Interviewer: A phenylalanine sits beside a cysteine on a loop of our target, a metal-binding protein from Pseudomonadota. Facing it is a helical minibinder of 74 residues.

The target sequence is: MEKGNYTAEDKEFMCITGKACNKSRLAELISFIKLNGYRKIGVAYCFSVKAFAEKLKEFFAAEGIDAVFVNCKESGLMGCELSPELSGASCDPKSQAQYLNAEQTDFNINFGLCLGHGILFQKYSVAPVTTLLVKDACHKHNIMENFV

The starting binder is: GMSPEEILESLRELLEEVRASGDPAFNQLEQEVRDTLYFWELARSEALVEDLEEMIAELREEYEEIKRERRRRA

Co-folded model of the target and the binder:
Amino acid sequence: MEKGNYTAEDKEFMCITGKACNKSRLAELISFIKLNGYRKIGVAYCFSVKAFAEKLKEFFAAEGIDAVFVNCKESGLMGCELSPELSGASCDPKSQAQYLNAEQTDFNINFGLCLGHGILFQKYSVAPVTTLLVKDACHKHNIMENFV
Amino acid sequence: GMSPEEILESLRELLEEVRASGDPAFNQLEQEVRDTLYFWELARSEALVEDLEEMIAELREEYEEIKRERRRRA
Repeated sequence: MEKGNYTAEDKEFMCITGKACNKSRLAELISFIKLNGYRKIGVAYCFSVKAFAEKLKEFFAAEGIDAVFVNCKESGLMGCELSPELSGASCDPKSQAQYLNAEQTDFNINFGLCLGHGILFQKYSVAPVTTLLVKDACHKHNIMENFV
Repeated sequence: GMSPEEILESLRELLEEVRASGDPAFNQLEQEVRDTLYFWELARSEALVEDLEEMIAELREEYEEIKRERRRRA
């Protein structure tokens, strides 16, 4: 297996990664954002973490980070528009990505989207995406419990 | 306003109501209620109470909307 071929920009990114790591994930995220000089952050969040998304807004504001937040149900999409097997209000990860793309965010955060919705969000996001919060209610959101 | 314990009880009650139907139409709502409940259990805080009150009201409204949809289809 050959080593990856890194551009000058890739090398700088890897250096920043090394400087930002070895701390809490939230602290790592803040450091990473500031070191990369991202000007506008997008946050796509799930309804189930709305209360924590509000706290993340406060945290970003306190750090001077310009961020745009979009809820998974903001578009008004109904499940029945997608399939007769779906009911009620639907998450719309594609709309979340398109909204953040239109806002020209430099970097986007998946904040608690479910597996499939997170995949679609990442697929349609122009900006790079990181997942800050992963849900696994069967294991109190501790993914590692699946492996013990 | 609701106490932390009342929020926990309200989410548990809603989860039980949603599950009682056994209807797949509630599958996504059941997940949202369950996710919200377990996030609250992990990070319970007086500072989040008002946010959770609003979330519970929204989840209950969604429950009623799905019930209305089911009745129209029946």

How do the two meet?

Designer: Everything I say about structures and binding comes from computed predictions, not measurements. That phenylalanine is the target's Phe47, and the binder's third helix lies across it. The second helix covers target Phe52, Lys135 and His141. Each design makes swaps in the parent sequence, the best binder predicted so far.

Interviewer: What happens with binder Phe39 to Glu?

Designer: The design is a poorer predicted binder. In the second helix, Phe39 nestles among target Val49, Phe52, Leu133, Lys135 and His141. With Glu, no reliable pose emerges, probably because a charged group cannot replace a ring in that largely greasy patch.

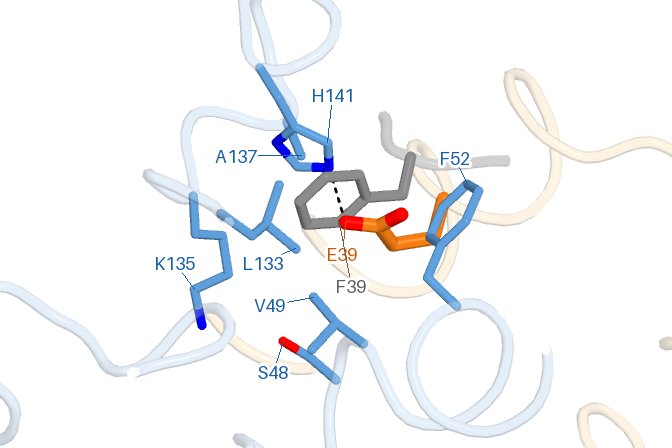
Binder Phe39 to Glu near target Val49, Phe52 and Leu133, with the old side chain gray, the new one orange and target residues blue. The close-ups each come from a single predicted structure, whose polar contacts are dashed; some don't hold up in repeat predictions, and the text doesn't count them.

Interviewer: And Glu32 to Asp, Tyr38 to His and Asp51 to Ala together?

Designer: That is an equally good predicted binder, more or less, so the parent stays. Asp32 keeps the salt bridge to target Lys73. His38 rests on target Ala137 as Tyr did, adding a backbone hydrogen bond, and position 51 still touches the target's Ala51.

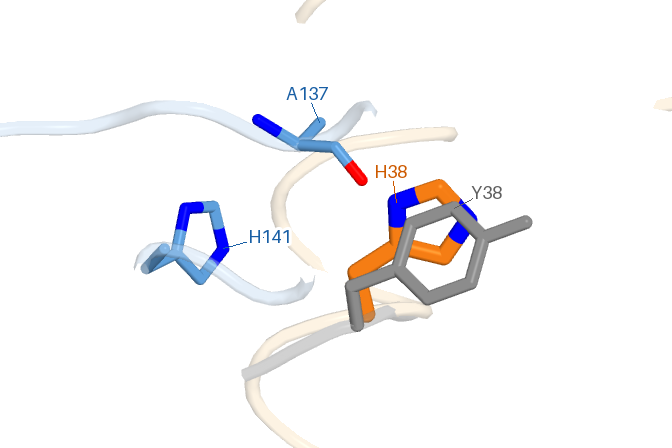
Binder Tyr38 to His, with target Ala137 and His141.

Interviewer: What about Gln28 to Phe, Glu54 to Asp and Glu62 to Gln?

Designer: Again, neither a better nor a poorer predicted binder. Phe28 settles on target Leu86, which Gln only brushed, while Asp54 loses a faint touch on target Lys50. Gln62 leaves target Gly88 and Ala89 to hydrogen-bond with Lys73. Gains and losses may cancel.

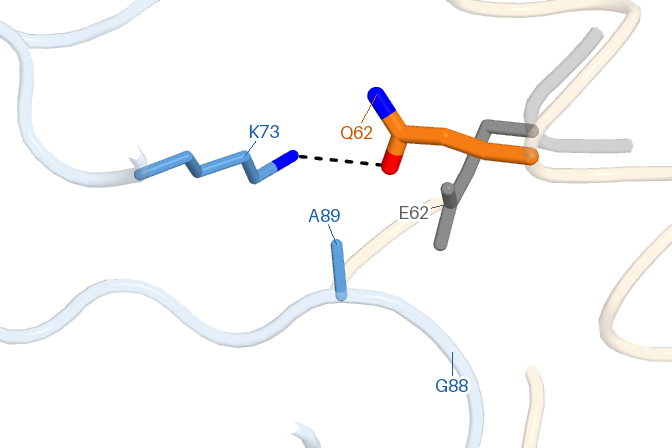
Binder Glu62 to Gln, with target Lys73, Gly88 and Ala89.

Interviewer: How does Ala47 to Phe fare?

Designer: It is a comparable predicted binder, though its pose is uncertain, so that verdict is tentative. Ala47, in the third helix, has no lasting target contact, and I cannot say where the ring goes. The parent is unchanged.

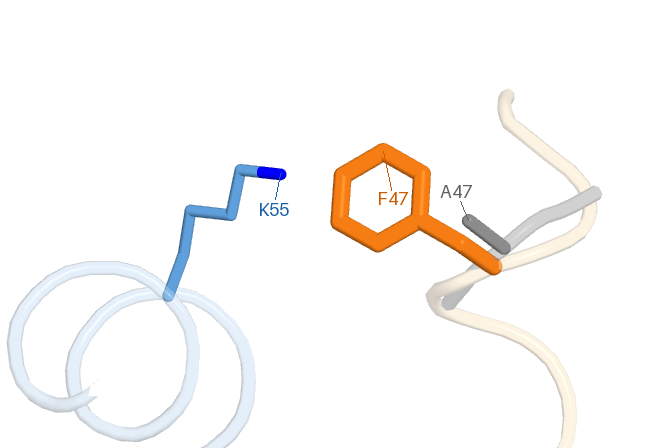
Binder Ala47 to Phe, with target Lys55.

Interviewer: And Glu62 to Asp?

Designer: This is a better predicted binder and becomes the parent sequence. Glu62 lies against target Gly88 and Ala89, hydrogen-bonding to the Ala89 backbone. Asp keeps the Ala89 contacts and adds a salt bridge to target Lys73, so the shorter acid seems better placed. Other contacts shift too: binder Leu42 gains target Phe52, while binder Glu58 loses its bridge to Lys50.

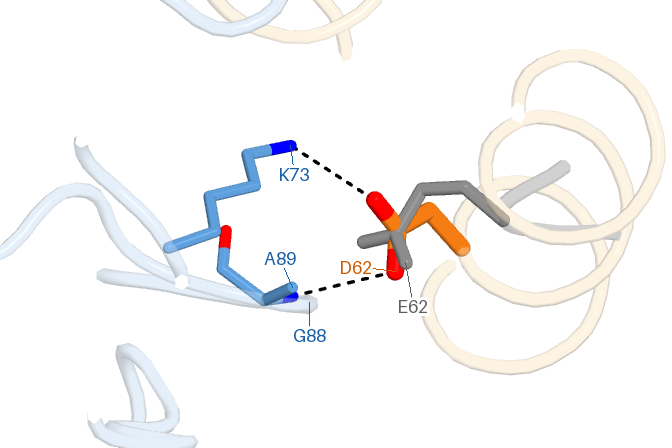
Binder Glu62 to Asp, with target Lys73, Gly88 and Ala89.

Interviewer: With Asp62 in place, what does Tyr38 to Lys do?

Designer: It makes a far poorer predicted binder. In this parent, Tyr38 leans on target Lys140 and His141. The swapped design has no dependable pose. A positive charge beside Lys140 may be unwelcome.

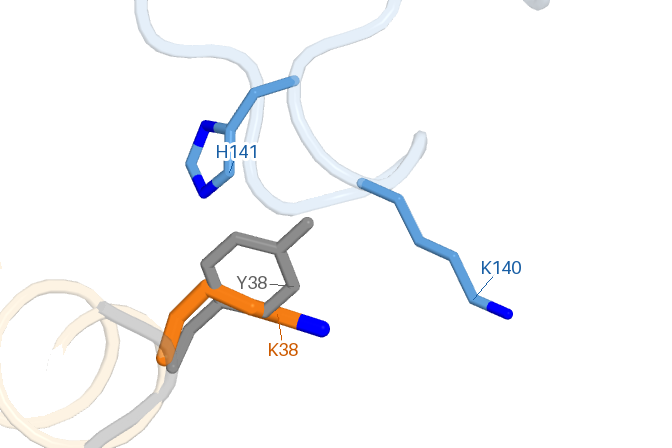
Binder Tyr38 to Lys, overlaid on the parent's pose, with target Lys140 and His141.

Interviewer: Take Asp35 to Tyr, Ala43 to Asn and Leu59 to Ile.

Designer: The result is a much poorer predicted binder, with no trustworthy pose. In the parent, Asp35 pairs with target Lys135, Ala43 touches Phe52, and Leu59 rests on Phe47. Losing the charge pair or disturbing either nonpolar fit could be responsible.

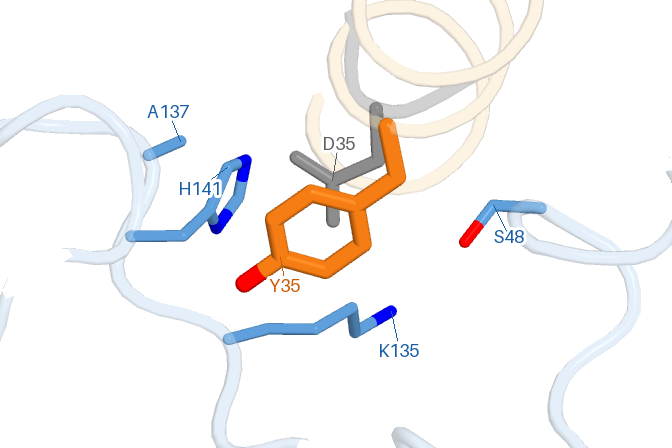
Binder Asp35 to Tyr, overlaid on the parent's pose, with target Lys135, Ala137 and His141.

Interviewer: What of Ala47 to Leu?

Designer: A poorer predicted binder. Where Ala makes no stable contact, Leu just grazes target Lys55. Elsewhere, binder Tyr38 slips from target His141 toward Ala137, and binder Glu54 gains a salt bridge to Lys50. These contacts do not clearly explain the decline.

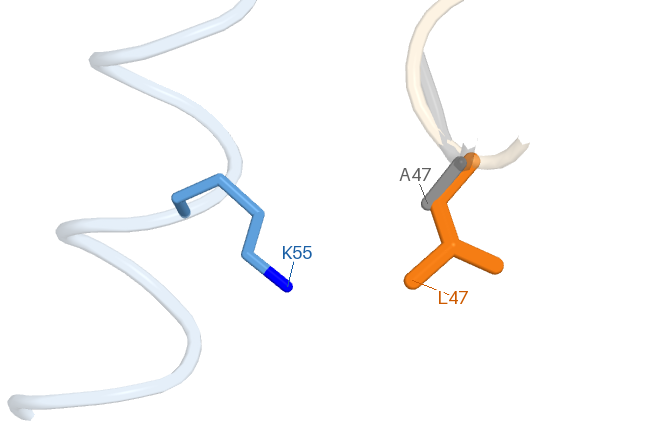
Binder Ala47 to Leu near target Lys55, with the old binder overlaid on the new pose.

Interviewer: And Asp35 to Asn, Phe39 to Tyr and Glu69 to Leu?

Designer: Together they give a far poorer predicted binder that cannot be placed with confidence. Asn lacks the charge for target Lys135, Tyr brings a hydroxyl toward the Val49 and Phe52 patch, and Leu cannot make Glu69's hydrogen bond to target Ser87. Any of these might matter.

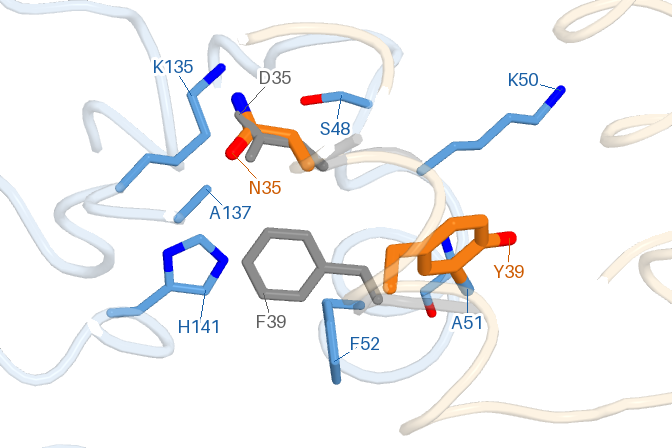
Binder Phe39 to Tyr and Asp35 to Asn, with target Phe52, Lys135 and His141.

Interviewer: How about Asp51 to Val?

Designer: That one is a poorer predicted binder. Asp51 touches target Lys50, and Val extends this to the target's Ala51 and Glu54. However, binder Leu42 comes off Phe52 and Asp62 stops packing against Ala89. Valine branches close to the backbone, which may sit awkwardly in this helix.

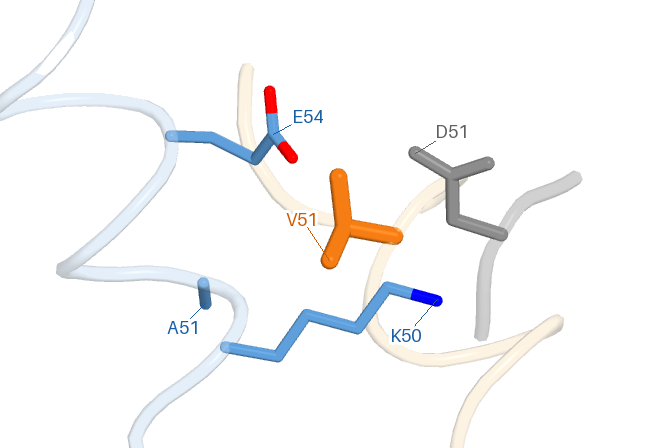
Binder Asp51 to Val, with target Lys50, Ala51 and Glu54.

Interviewer: Now Gln28 to His, Glu32 to Asp and Met55 to Gln?

Designer: The combination is a poorer predicted binder. His28 only skims target His117, and Asp32 keeps the Lys73 bridge. Like Met, Gln55 lies on target Phe47 and Lys50, and it adds a hydrogen bond to the Phe47 backbone. No obvious loss accounts for the result.

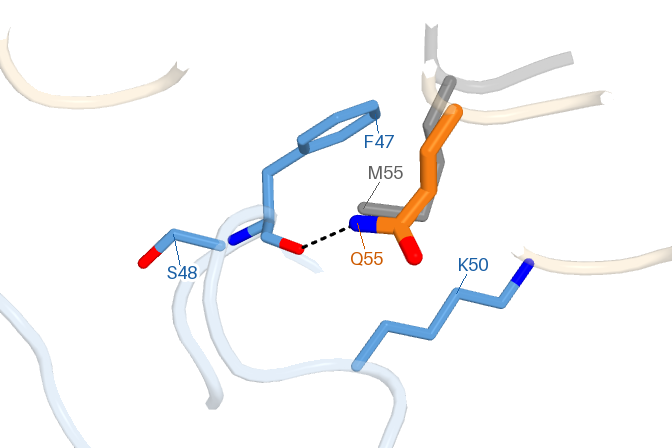
Binder Met55 to Gln, with target Phe47, Ser48 and Lys50.

Interviewer: What comes of Glu32 to Asp, Tyr38 to Trp and Leu48 to Lys?

Designer: Also a poorer predicted binder. Asp32 holds target Lys73 and now touches Phe47, while Trp38 keeps Tyr's partners, Lys140 and His141. Lys48 gives up Leu's packing on the target's Ala51 and Glu54. That loss is a plausible cause, though it is not tested alone.

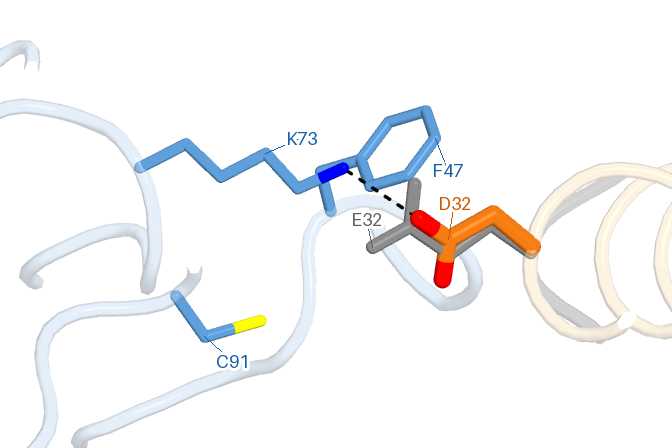
Binder Glu32 to Asp, with target Phe47, Lys73 and Cys91.

Interviewer: And Glu32 to Trp, Tyr38 to Ser and Asp51 to Glu?

Designer: This design is a far better predicted binder and takes over as parent. Glu32 offers a salt bridge to target Lys73, whereas Trp spreads its broad ring over Phe47, Cys72, Lys73, Ala89, Ser90 and Cys91. Lys73 still has acidic partners, since binder Glu58 now joins Asp62 there, although Asp62 lets go of Ala89.

Ser38 trades Tyr's packing for a hydrogen bond to target His141. The longer Glu51 forms a salt bridge with target Lys50, despite the like charge of target Glu54 nearby. Burying the tryptophan is an appealing explanation, but the swaps share the credit.

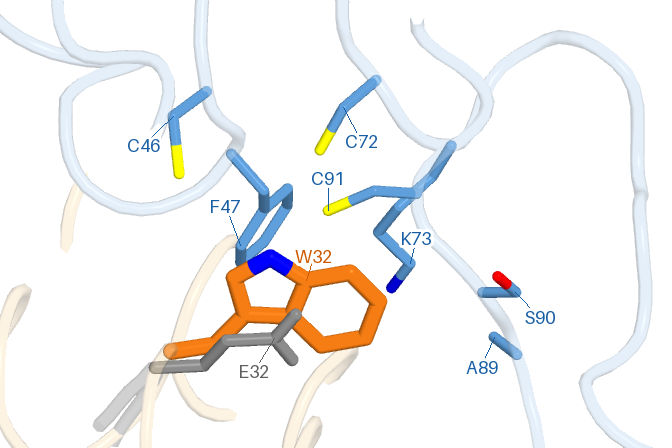
Binder Glu32 to Trp, with target Phe47, Cys72, Lys73, Ala89, Ser90 and Cys91.

Interviewer: On that parent, what does Met55 to Gln do alone?

Designer: It yields a poorer predicted binder. Met55 lies along target Phe47, Ser48 and Lys50. Gln hydrogen-bonds to the backbone at target Phe47 and Ala51 but loses the Ser48 packing. An amide must shed water to bind here, so the new bonds may not repay the loss of a flexible nonpolar chain.

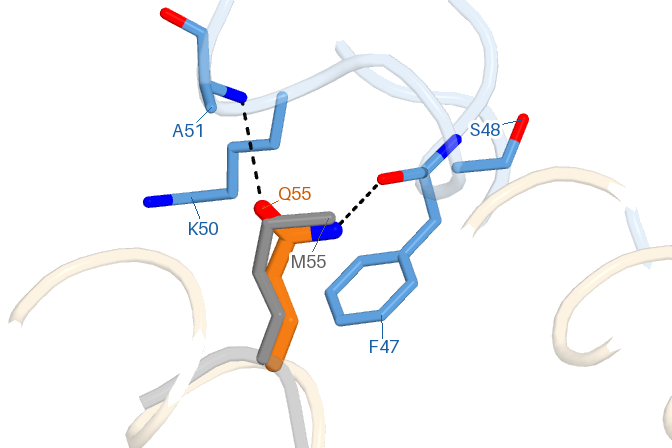
Binder Met55 to Gln, with target Phe47, Ser48, Lys50 and Ala51.

Interviewer: Consider Leu42 to Thr, Glu58 to Asp and Arg73 to Phe.

Designer: They produce a much poorer predicted binder. Asp58 retains target Phe47 and the bridge to Lys73, but Thr42 scarcely reaches Lys140, where Leu packs. Binder Arg73 hydrogen-bonds to target Ser87 and the Pro84 backbone, while Phe finds no lasting partner. The changes at 42 and 73 look the likelier causes.

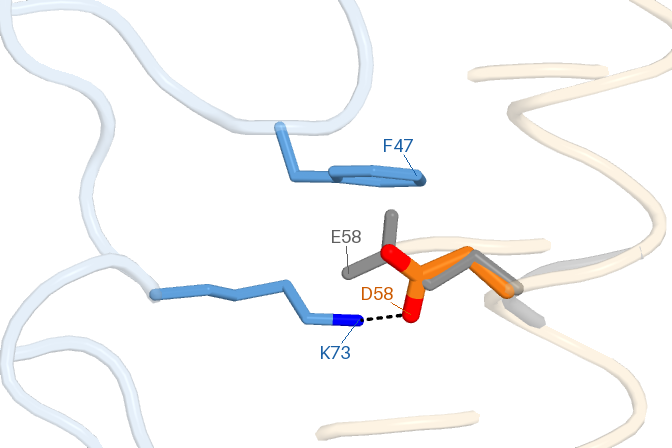
Binder Glu58 to Asp, with target Phe47 and Lys73.

Interviewer: And Ala43 to Gly, Ala47 to Leu and Glu51 to Val?

Designer: Here we get a poorer predicted binder. Gly43 lacks the methyl that touches target Phe52, and glycine tends to loosen helices. Leu47, like Ala, stays clear of the target. Val51 keeps the target's Ala51 but cannot pair with Lys50.

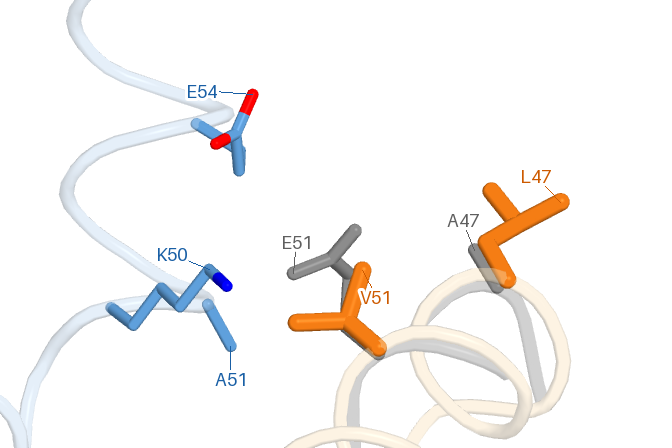
Binder Glu51 to Val and Ala47 to Leu, with target Lys50, Ala51 and Glu54.

Interviewer: What about Glu51 to Val by itself?

Designer: It too is a poorer predicted binder. Val escapes the like charge of target Glu54 but forfeits the Lys50 salt bridge. Since Val also falls short of Asp, which has no such bridge, its shape may contribute as well.

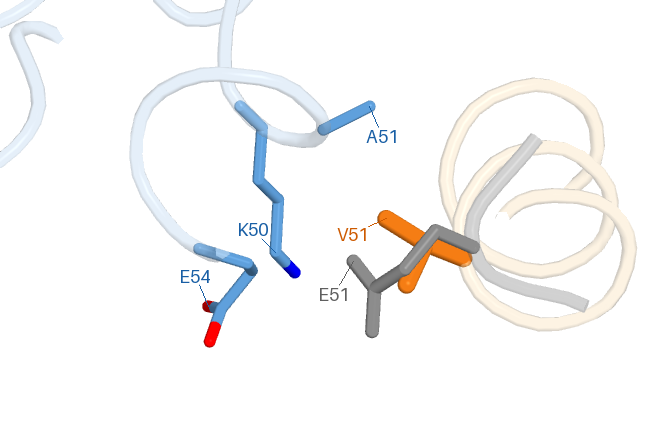
Binder Glu51 to Val, with target Lys50, Ala51 and Glu54.

Interviewer: And Ala25 to Leu, Ser38 to Asp and Met55 to Gln?

Designer: That is a far poorer predicted binder. Leu25 packs against target Leu86 and Ser87, where Ala hardly reaches the loop. Asp38 keeps the hydrogen bond to target His141, and Gln55 again trades Ser48 packing for backbone bonds. Gln55 is costly alone, but the contacts do not explain the larger drop.

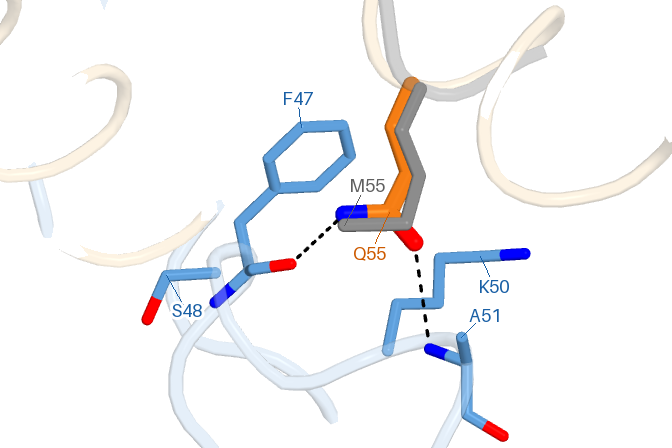
Binder Met55 to Gln, with target Phe47, Ser48, Lys50 and Ala51.

Interviewer: Which design comes out best overall?

Designer: The one carrying Glu62 to Asp, Glu32 to Trp, Tyr38 to Ser and Asp51 to Glu. It is a far better predicted binder than the start, with a confidently modelled interface.

Its sequence is: GMSPEEILESLRELLEEVRASGDPAFNQLEQWVRDTLSFWELARSEALVEELEEMIAELREDYEEIKRERRRRA

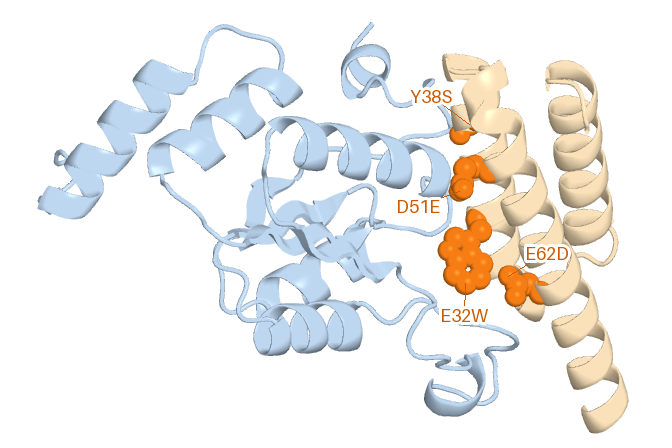
The final complex, with the target pale blue, the binder pale orange and side chains that differ from the start as orange spheres.

Interviewer: So what does this target want from a binder?

Designer: The predictions favor nonpolar cover around its phenylalanines. Binder Phe39 sits in the patch around target Phe52, flanked by Ala43 and Leu48, while Trp32, Met55 and Leu59 surround target Phe47. They also favor acids facing the target's lysines: Asp35 for Lys135, Glu51 for Lys50, and Glu58 and Asp62 for Lys73. Small, polar Ser38 meets target His141, and binder Arg73 hydrogen-bonds to the loop bearing Ser87. The evidence is firmest for Phe39, Glu51, Met55 and Asp62, each compared through a single swap.

The predictions argue against Glu at binder position 39, Lys at 38, Leu at 47, Val at 51 and Gln at 55. An added contact or hydrogen bond does not by itself make a better predicted binder, especially when it displaces nonpolar packing.